Biochemist: How does an antibody grip a surface where clustered arginines sit near exposed tyrosines and a strand offering backbone hydrogen bonds? That is the problem posed by this WYL domain-containing protein from Bacillus.

Target: MNTFQLQFQRLLEKDQAAEIIYLASNGELSHRVIHVKEVTPYYIRAYCNLRKTTRTFSLQNILSVFPKQAKRISPHHVAAW

Starting antibody Fv: VH: QVHLVQSGAEVKEPGSSVTVSCKASGGSFGIIVVSWVRQAPGQGLEWMGGIIPNNGTTTSAQRFQGRVTFTADESTTTVYMDLSSLRSDDTAVYYCARHDLEEENSPSDKEEELKVSWGQGTLVTVSS VL: EIVMTQSPATLSLSSGERATLSCRASRSVSKSLAWYQQKPGQAPRLLIYDASTRATGFSARFAGSGSGTEFTLTISSLQSEDSAIYYCQQLNSYSPYTFGQGTKVEIK

Predicted structure:
């Protein structure tokens, strides 16, 4: 199983947005904020903030994935572990 | 506008194998996804797995792993499902379903439209 | 495997009535939920995807809603051509994309 596939599956289950670097077939790189709707071994379907609609991204053309965090953990919160 | 024609009905002995074909006419370039779904008489739908002919990627539901194989022949625009070690509870109508997805490469503001074409179904009867 | 449970099993209504079909997931599927319509002797047809997006070719009388574990298909004014079996399917957990057992809608 592709490493990004597992990561997107977790994001989908958590309903958590992600930031990606996507390589288009013409060689252009772009940064996208996406909300995953479907994960397969070859592609994902996700709402793309740039396009303002759902788009299909081939996993092989996704260069990096960063989960979008909702809130930072404070130093006092860390002391509670 | 994609049309899918499946192979004809089959009657099989327990322990044998069956191949169901699904031939496409029409369609477009893009990501092609073909799923297989079966329906036993009077029962609901069961997802079996699928194939992405673009690179031959296949996946099968765990209950069919080891018994089902999906293949594609690009020259004939046909996908195949092979099911082996048949038993009476494999009696069902087998459907192929295809949708074509446009990969993100265009600065289009057009909403994605998910369209699915279905084959007519293939009855496979496994005699008891 | 995510189990999808539909209710009721059969819904018998008069033409023009509002039909409400329920689909419950054994764990959250977010909005990764499709609905299909199947008439006797025919292949299924995709009706709703992404929980609430209506497929091309279906009347605005069909509306999907819900997220997480509870989903609803509503037919606002039931027509004779809506007599069919309706299936939900989760697309959150790949392999298998499990279906519900179906709800049969009948016109009295």
């Amino acid at each position: 199983m592709n490493t990004f596939q597992l990561q997107f599956q977790r994001l989908l289950e958590k309903d958590q947005a992600a930031e990606i670097i996507y390589l288009a077939s013409n060689g252009e790189l772009s940064h996208r904020v996406i909300h995953v709707k479907e994960v397969t071994p070859y592609y994902i379907r996700a709402y793309c903030n740039l396009r303002k609609t759902t788009r299909t991204f081939s996993l092989q053309n996704i260069l990096s994935v960063f989960p979008k965090q909702a809130k930072r953990i404070s130093p006092h919160h860390v002391a509670a572990w | 506008q994609v049309h899918l024609v499946q192979s004809g009905a089959e009657v099989k002995e327990p322990g044998s194998s069956v191949t169901v074909s699904c031939k496409a006419s029409g369609g477009s370039f893009g990501i092609i996804v073909v799923s297989w779904v079966r329906q036993a008489p009077g029962q609901g739908l069961e997802w079996m797995g699928g194939i992405i002919p673009n690179n031959g990627t296949t996946t099968s539901a765990q209950r069919f792993q080891g018994r089902v194989t999906f293949t594609a022949d690009e020259s004939t625009t046909t996908v195949y499902m092979d099911l082996s070690s048949l038993r009476s509870d494999d009696t069902a109508v087998y459907y192929c379903a295809r949708h074509d997805l446009e990969e993100e490469n265009s600065p289009s503001d057009k909403e994605e439209e998910l369209k699915v074409s279905w084959g007519q179904g293939t009855l496979v009867t496994v005699s008891s | 495997e995510i189990v999808m449970t539909q209710s009721p099993a059969t819904l018998s209504l008069s033409s023009g009535e509002r039909a409400t079909l329920s689909c419950r997931a054994s764990r959250s599927v977010s909005k990764s939920l499709a609905w299909y319509q199947q008439k006797p002797g025919q292949a299924p047809r995709l009706l709703i995807y992404d929980a609430s997006t209506r497929a091309t070719g279906f009347s605005a009388r069909f509306a999907g809603s819900g997220s997480g574990t509870e989903f609803t298909l509503t037919i606002s004014s039931l027509q004779s051509e809506d007599s069919a079996i309706y299936y939900c399917q989760q697309l959150n957990s790949y392999s298998p994309y499990t279906f519900g057992q179906g709800t049969k809608v009948e016109i009295k």

Structural biologist: None of these binders has been made or assayed; structures and outcomes alike are predictions. Numbering is sequential along each chain. Binder residues carry VH or VL, and unmarked residues are the target's. Each step modifies the best design so far, the reference.

Biochemist: Does VH I52A/N54E improve binding, or is it a liability?

Structural biologist: Neither; it's predicted to be neutral, so the starting design remains the reference. In CDR-H2, VH Ala52 keeps Tyr42 but no longer reaches Tyr43. VH Asn54 only grazes Tyr42, and the glutamate finds no lasting partner.

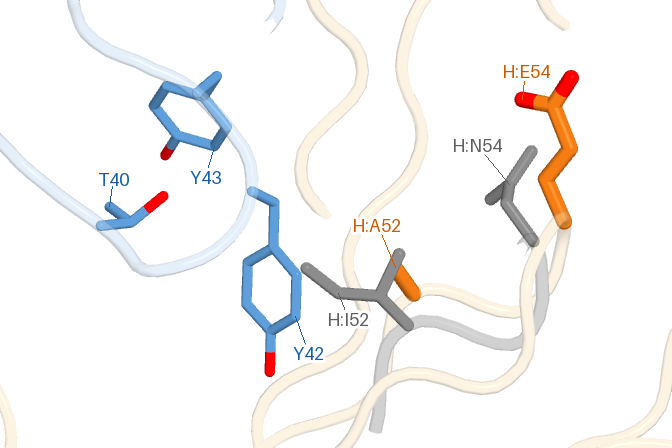
VH I52A/N54E near Tyr42 and Tyr43, with old side chains gray, new ones orange and target residues blue. Only one of the repeated predictions is pictured each time, with dashes for its possible hydrogen bonds; the description keeps to bonds found in a majority of the models.

Biochemist: Tell me plainly whether VH E112R with VL N92H helps or harms.

Structural biologist: It harms predicted binding greatly. In the reference, VH Glu112 pairs with Arg45, and VL Asn92 contacts Gln9 and Leu12. Charge reversal could repel Arg45, but the variant has no reliable pose to confirm that.

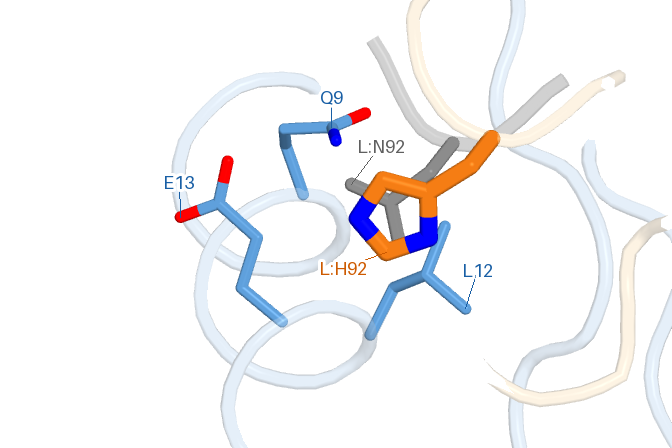
VL N92H beside target Gln9, Leu12 and Glu13.

Biochemist: Could VH E112G with VL Y94S boost binding?

Structural biologist: No, it's expected to reduce it. VH Gly112 cannot form the Arg45 salt bridge, and VL Ser94 lacks the ring that rests against Thr40 and Pro41. Either loss could matter.

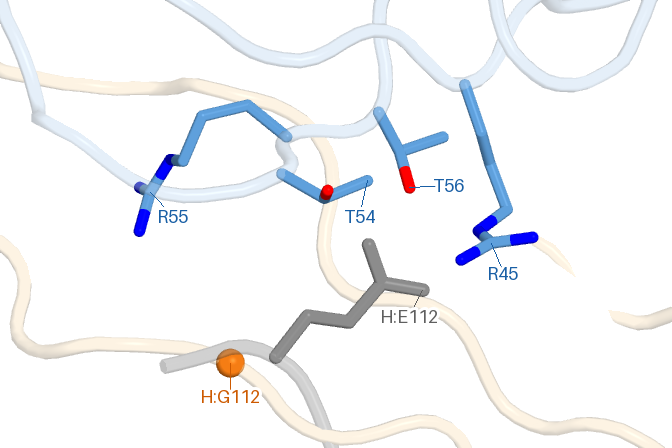
VH E112G near target Arg45, Thr54 and Arg55.

Biochemist: True or false: VH N54F with VL N92Q would favor binding.

Structural biologist: False; the prediction is far worse. VH Phe54 adds bulk near Tyr42, and VL Gln92 lengthens an amide near Gln9 and Leu12. With no trustworthy placement of the variant, the cause stays open.

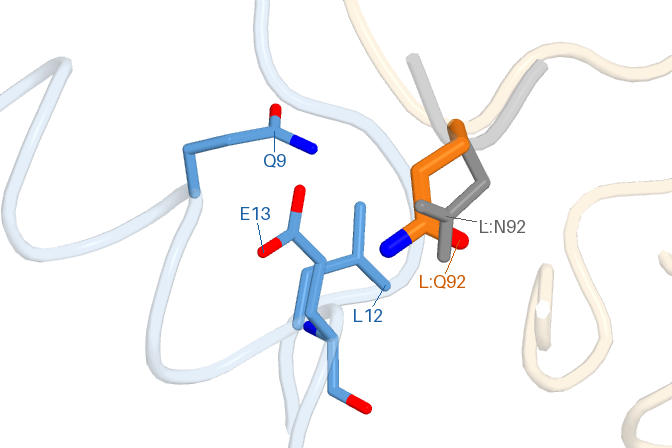
VL N92Q overlaid on the reference pose, near target Gln9 and Leu12.

Biochemist: Is VL D50E/N92G an improvement or a liability?

Structural biologist: Neither, as modelled. VL Glu50 exchanges salt bridges to Lys37 and Arg45 for a hydrogen bond to Thr54, while VL Gly92 lets go of the target helix. The binder shifts, and new CDR-H3 bonds to Glu28 and Arg32 may compensate. We still keep the starting design.

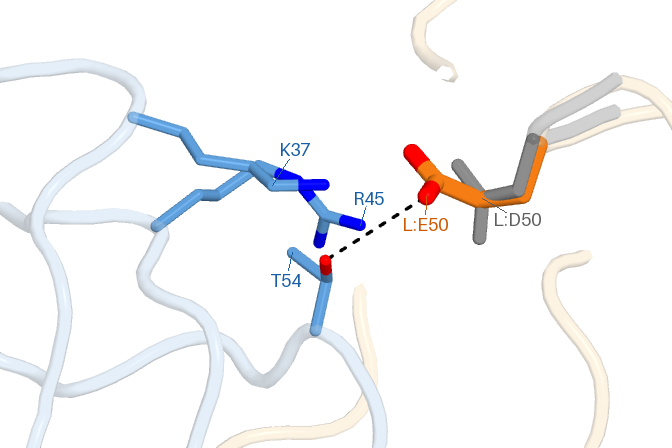
VL D50E near target Lys37, Arg45 and Thr54, with the old binder overlaid on the new pose.

Biochemist: Does VH I52L/E104G help or harm?

Structural biologist: It helps predicted binding and becomes the reference. Surprisingly, that means surrendering the salt bridges from VH Glu104 to Arg32, Arg51 and Arg55. The glycine backbone hydrogen-bonds to Arg32 and Arg51 and stays paired with Thr56. VH Leu52 holds Tyr42 but releases Tyr43, and VH Ile31 moves onto Thr56, Phe57 and Ser58. Glycine may permit this reseating, though the leucine could contribute.

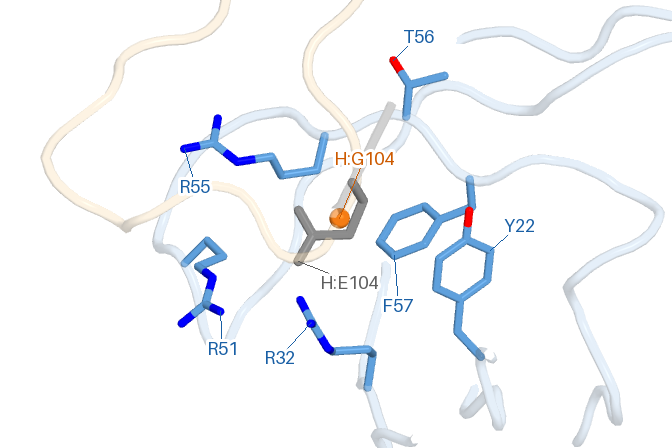
VH E104G among target Arg32, Arg51, Arg55 and Thr56.

Biochemist: Could VH L114I with VL S30Y strengthen binding?

Structural biologist: Yes, the prediction improves, and both join the reference. Neither old residue has a steady partner. Now VH Ile114 lies against Arg45, and VL Tyr30 covers Leu12 and Glu13 on the helix. Both plausibly bury more surface, since even charged residues offer hydrocarbon stems.

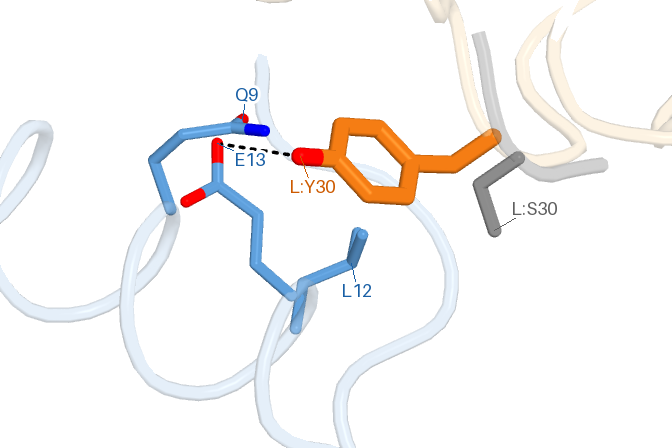
VL S30Y beside target Leu12 and Glu13.

Biochemist: True or false: VH G104D/I114L would favor binding.

Structural biologist: False; computed binding falls sharply. VH Asp104 forms salt bridges with Arg32, Arg51 and Arg55, while VH Leu114 loses Arg45. Perhaps the bridges don't repay the cost of stripping water from a carboxylate, but the reversion to leucine could also be responsible.

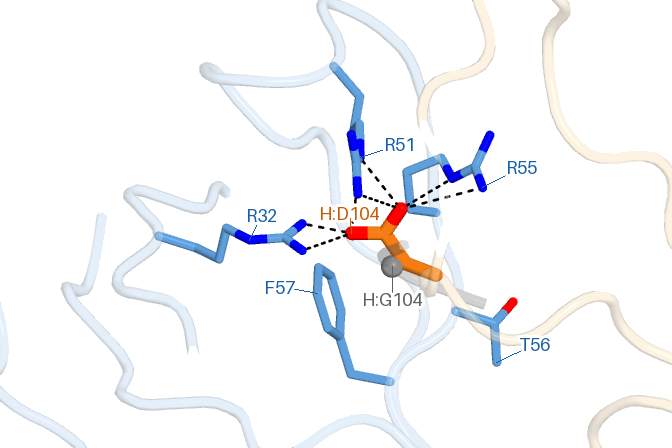
VH G104D among target Arg32, Arg51 and Arg55.

Biochemist: Does VH S108G with VL Y94D improve binding, or is it a liability?

Structural biologist: It's a predicted liability. VH Gly108 loosens the serine's contact with Arg51, and VL Asp94 abandons the tyrosine's hold on Leu6 and Gln9. Removing that ring again accompanies a decline, suggesting its packing is useful.

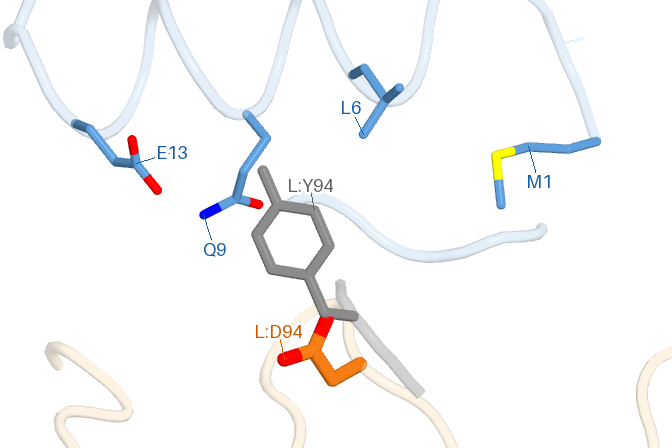
VL Y94D near target Leu6 and Gln9.

Biochemist: Plainly, does VH G104A/N105D help or harm?

Structural biologist: It harms modelled binding. VH Ala104 gains contact with Tyr22 and Phe57, and VH Asp105 trades Ala24 and Asn26 for salt bridges to Arg32 and Arg51. However, neighboring VH Glu103 loses Tyr22 and Ala24, so the local gains may disturb the loop's fit.

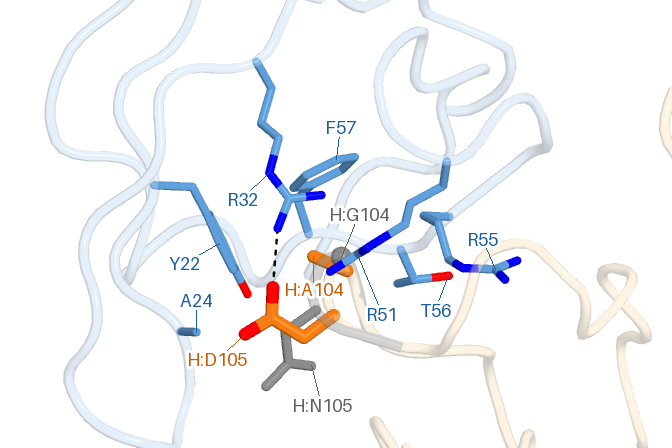
VH G104A/N105D near target Tyr22, Arg32, Arg51 and Phe57.

Biochemist: Could VH S106W/P107Y boost binding?

Structural biologist: No, a large drop is expected. The original residues present their backbone to Arg55, and VH Ser106 also bonds to Arg51. The aromatic replacements merely brush these arginines, probably because the loop changes shape with added bulk and no proline.

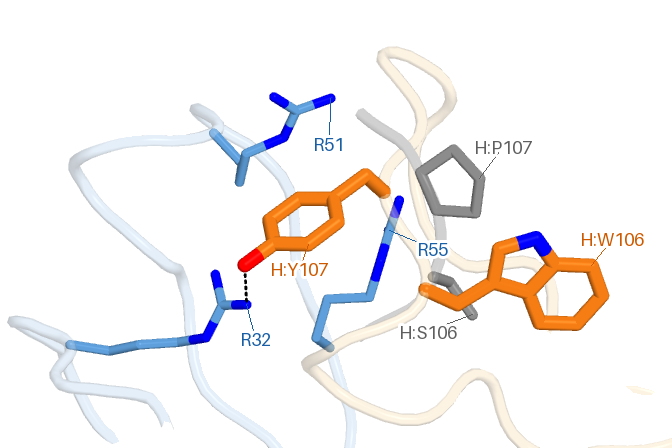
VH S106W/P107Y beside target Arg51 and Arg55.

Biochemist: True or false: VH N105D/I114R would favor binding.

Structural biologist: False; it's predicted to be much worse. VH Asp105 loses the hydrogen bond to Asn26. VH Arg114 pairs with Glu38 but brings positive charge close to Arg45, where isoleucine offers neutral packing. Repulsion may outweigh the new bridge.

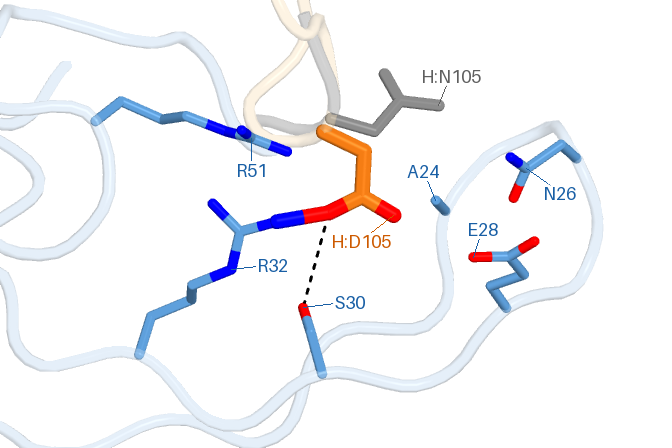
VH N105D near target Ala24, Asn26 and Arg51.

Biochemist: Is VH T57W with VL N92I an improvement or a liability?

Structural biologist: A serious liability, by prediction. VH Trp57 touches Tyr42 and Gln60 but lacks the threonine's hydrogen bond to Gln60, so a small hydroxyl may suit that spot better. VL Ile92, like the asparagine, hardly reaches Gln9, and nearby VL Tyr94 loses Leu6.

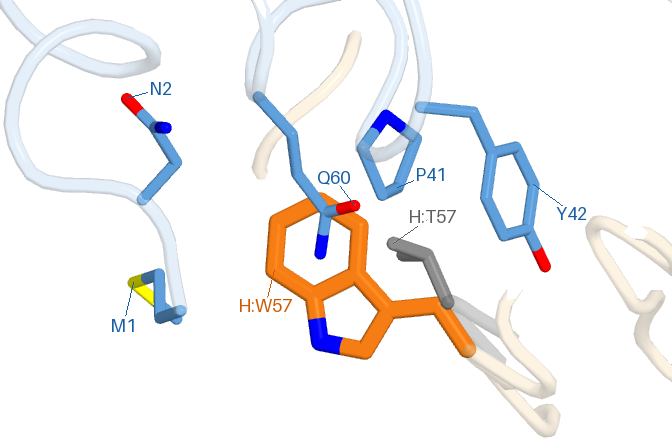
VH T57W beside target Tyr42 and Gln60.

Biochemist: Tell me whether VH E111R with VL S93T helps or harms.

Structural biologist: Neither, really; computed binding stays level and the reference stands. VH position 111 only skims the target with either charge. VL Thr93 keeps contact with Val39 while its hydrogen bond moves from Gln9 to Gln5, apparently an even exchange.

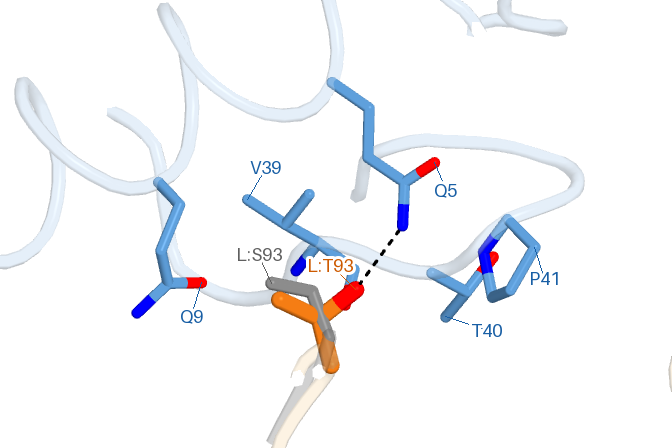
VL S93T near target Gln5, Gln9 and Val39.

Biochemist: Could VH T59M/E103Y strengthen binding?

Structural biologist: No, predicted binding is far weaker. In the reference, VH Thr59 hydrogen-bonds to Tyr42, and VH Glu103 to Tyr22 and Ser25. Methionine lacks the hydroxyl and tyrosine the carboxylate, but the variant's pose is too uncertain to assign blame.

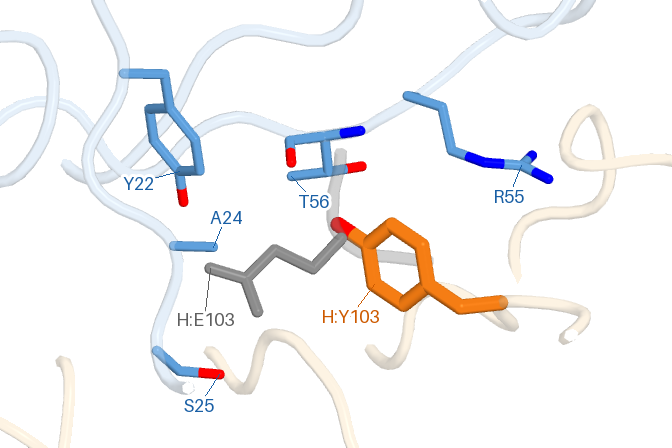
VH E103Y overlaid on the reference pose, near target Tyr22 and Ser25.

Biochemist: True or false: VL L91V/N92Q would favor binding.

Structural biologist: False; modelled binding is about unchanged, and neither is kept. VL Val91 remains marginal beside Glu38 and Val39. VL Gln92 gains a hydrogen bond to Gln9 as VL Ser93 loses its own, which may cancel out.

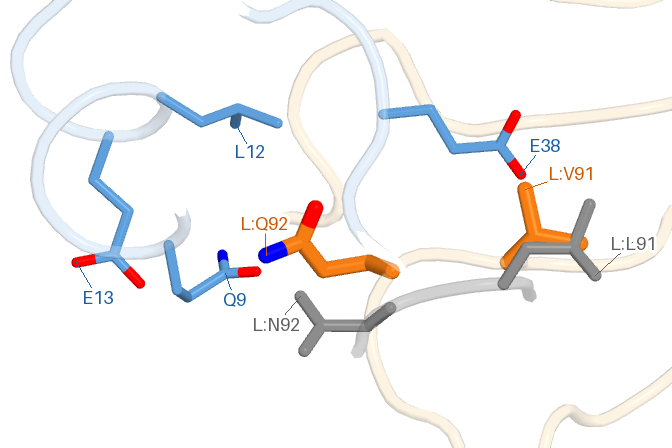
VL L91V/N92Q near target Gln9 and Glu38.

Biochemist: Does VH I31L/N105D improve binding, or is it a liability?

Structural biologist: It's a large predicted liability. VH Leu31 keeps Thr56 but loses Phe57 and Ser58, and VH Leu101 leaves Arg45. VH Asp105 retains the asparagine's contacts. That suggests the isoleucine's branching matters, although the added charge cannot be excluded.

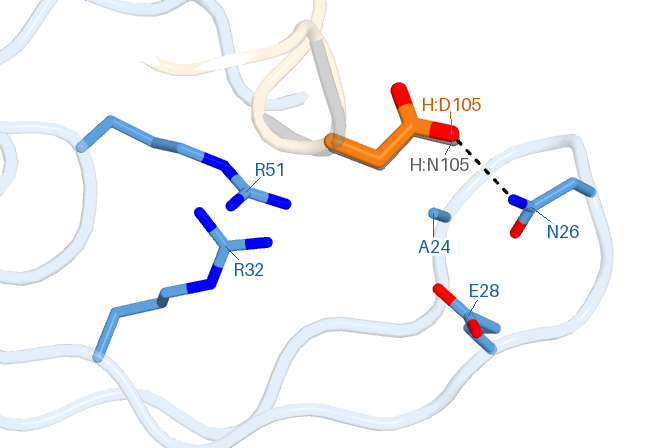
VH N105D beside target Ala24, Asn26 and Arg51.

Biochemist: Which design comes out best overall?

Structural biologist: The one carrying VH I52L/E104G/L114I and VL S30Y, predicted to bind far better than the start, with a confidently modelled interface.

Final design: VH: QVHLVQSGAEVKEPGSSVTVSCKASGGSFGIIVVSWVRQAPGQGLEWMGGILPNNGTTTSAQRFQGRVTFTADESTTTVYMDLSSLRSDDTAVYYCARHDLEEGNSPSDKEEEIKVSWGQGTLVTVSS VL: EIVMTQSPATLSLSSGERATLSCRASRSVYKSLAWYQQKPGQAPRLLIYDASTRATGFSARFAGSGSGTEFTLTISSLQSEDSAIYYCQQLNSYSPYTFGQGTKVEIK

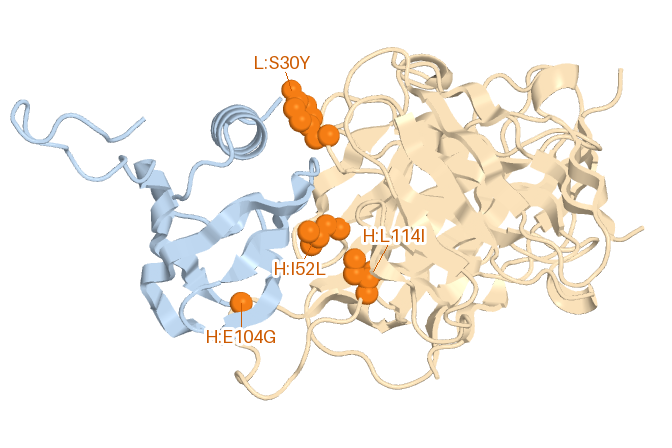
The final complex, target pale blue and binder pale orange, with side chains that differ from the start as orange spheres.

Biochemist: So what does this target want from a binder?

Structural biologist: The predictions favor a CDR-H3 that meets Thr56, Arg32, Arg51 and Arg55 largely through its backbone, with tiny VH Gly104, neutral VH Asn105 and compact VH Ser106 and VH Pro107. Beside them, VH Glu103 hydrogen-bonds to Tyr22 and Ser25. Arg45 takes both acidic partners, VH Glu112 and VL Asp50, and nonpolar ones, VH Leu101 and VH Ile114.

Around that core, they favor aliphatic VH Ile31 on the strand and VH Leu52 on Tyr42, small hydroxyls at VH Thr57 and VH Thr59, and aromatic VL Tyr30 and VL Tyr94 on the helix.

They argue against a side chain at VH 104, aspartate at VH 105, bulky rings at the loop tip and positive charge near Arg45. Because replacements come in pairs, these individual preferences remain inferences, but extra salt bridges to this basic surface are no guarantee of better predicted binding.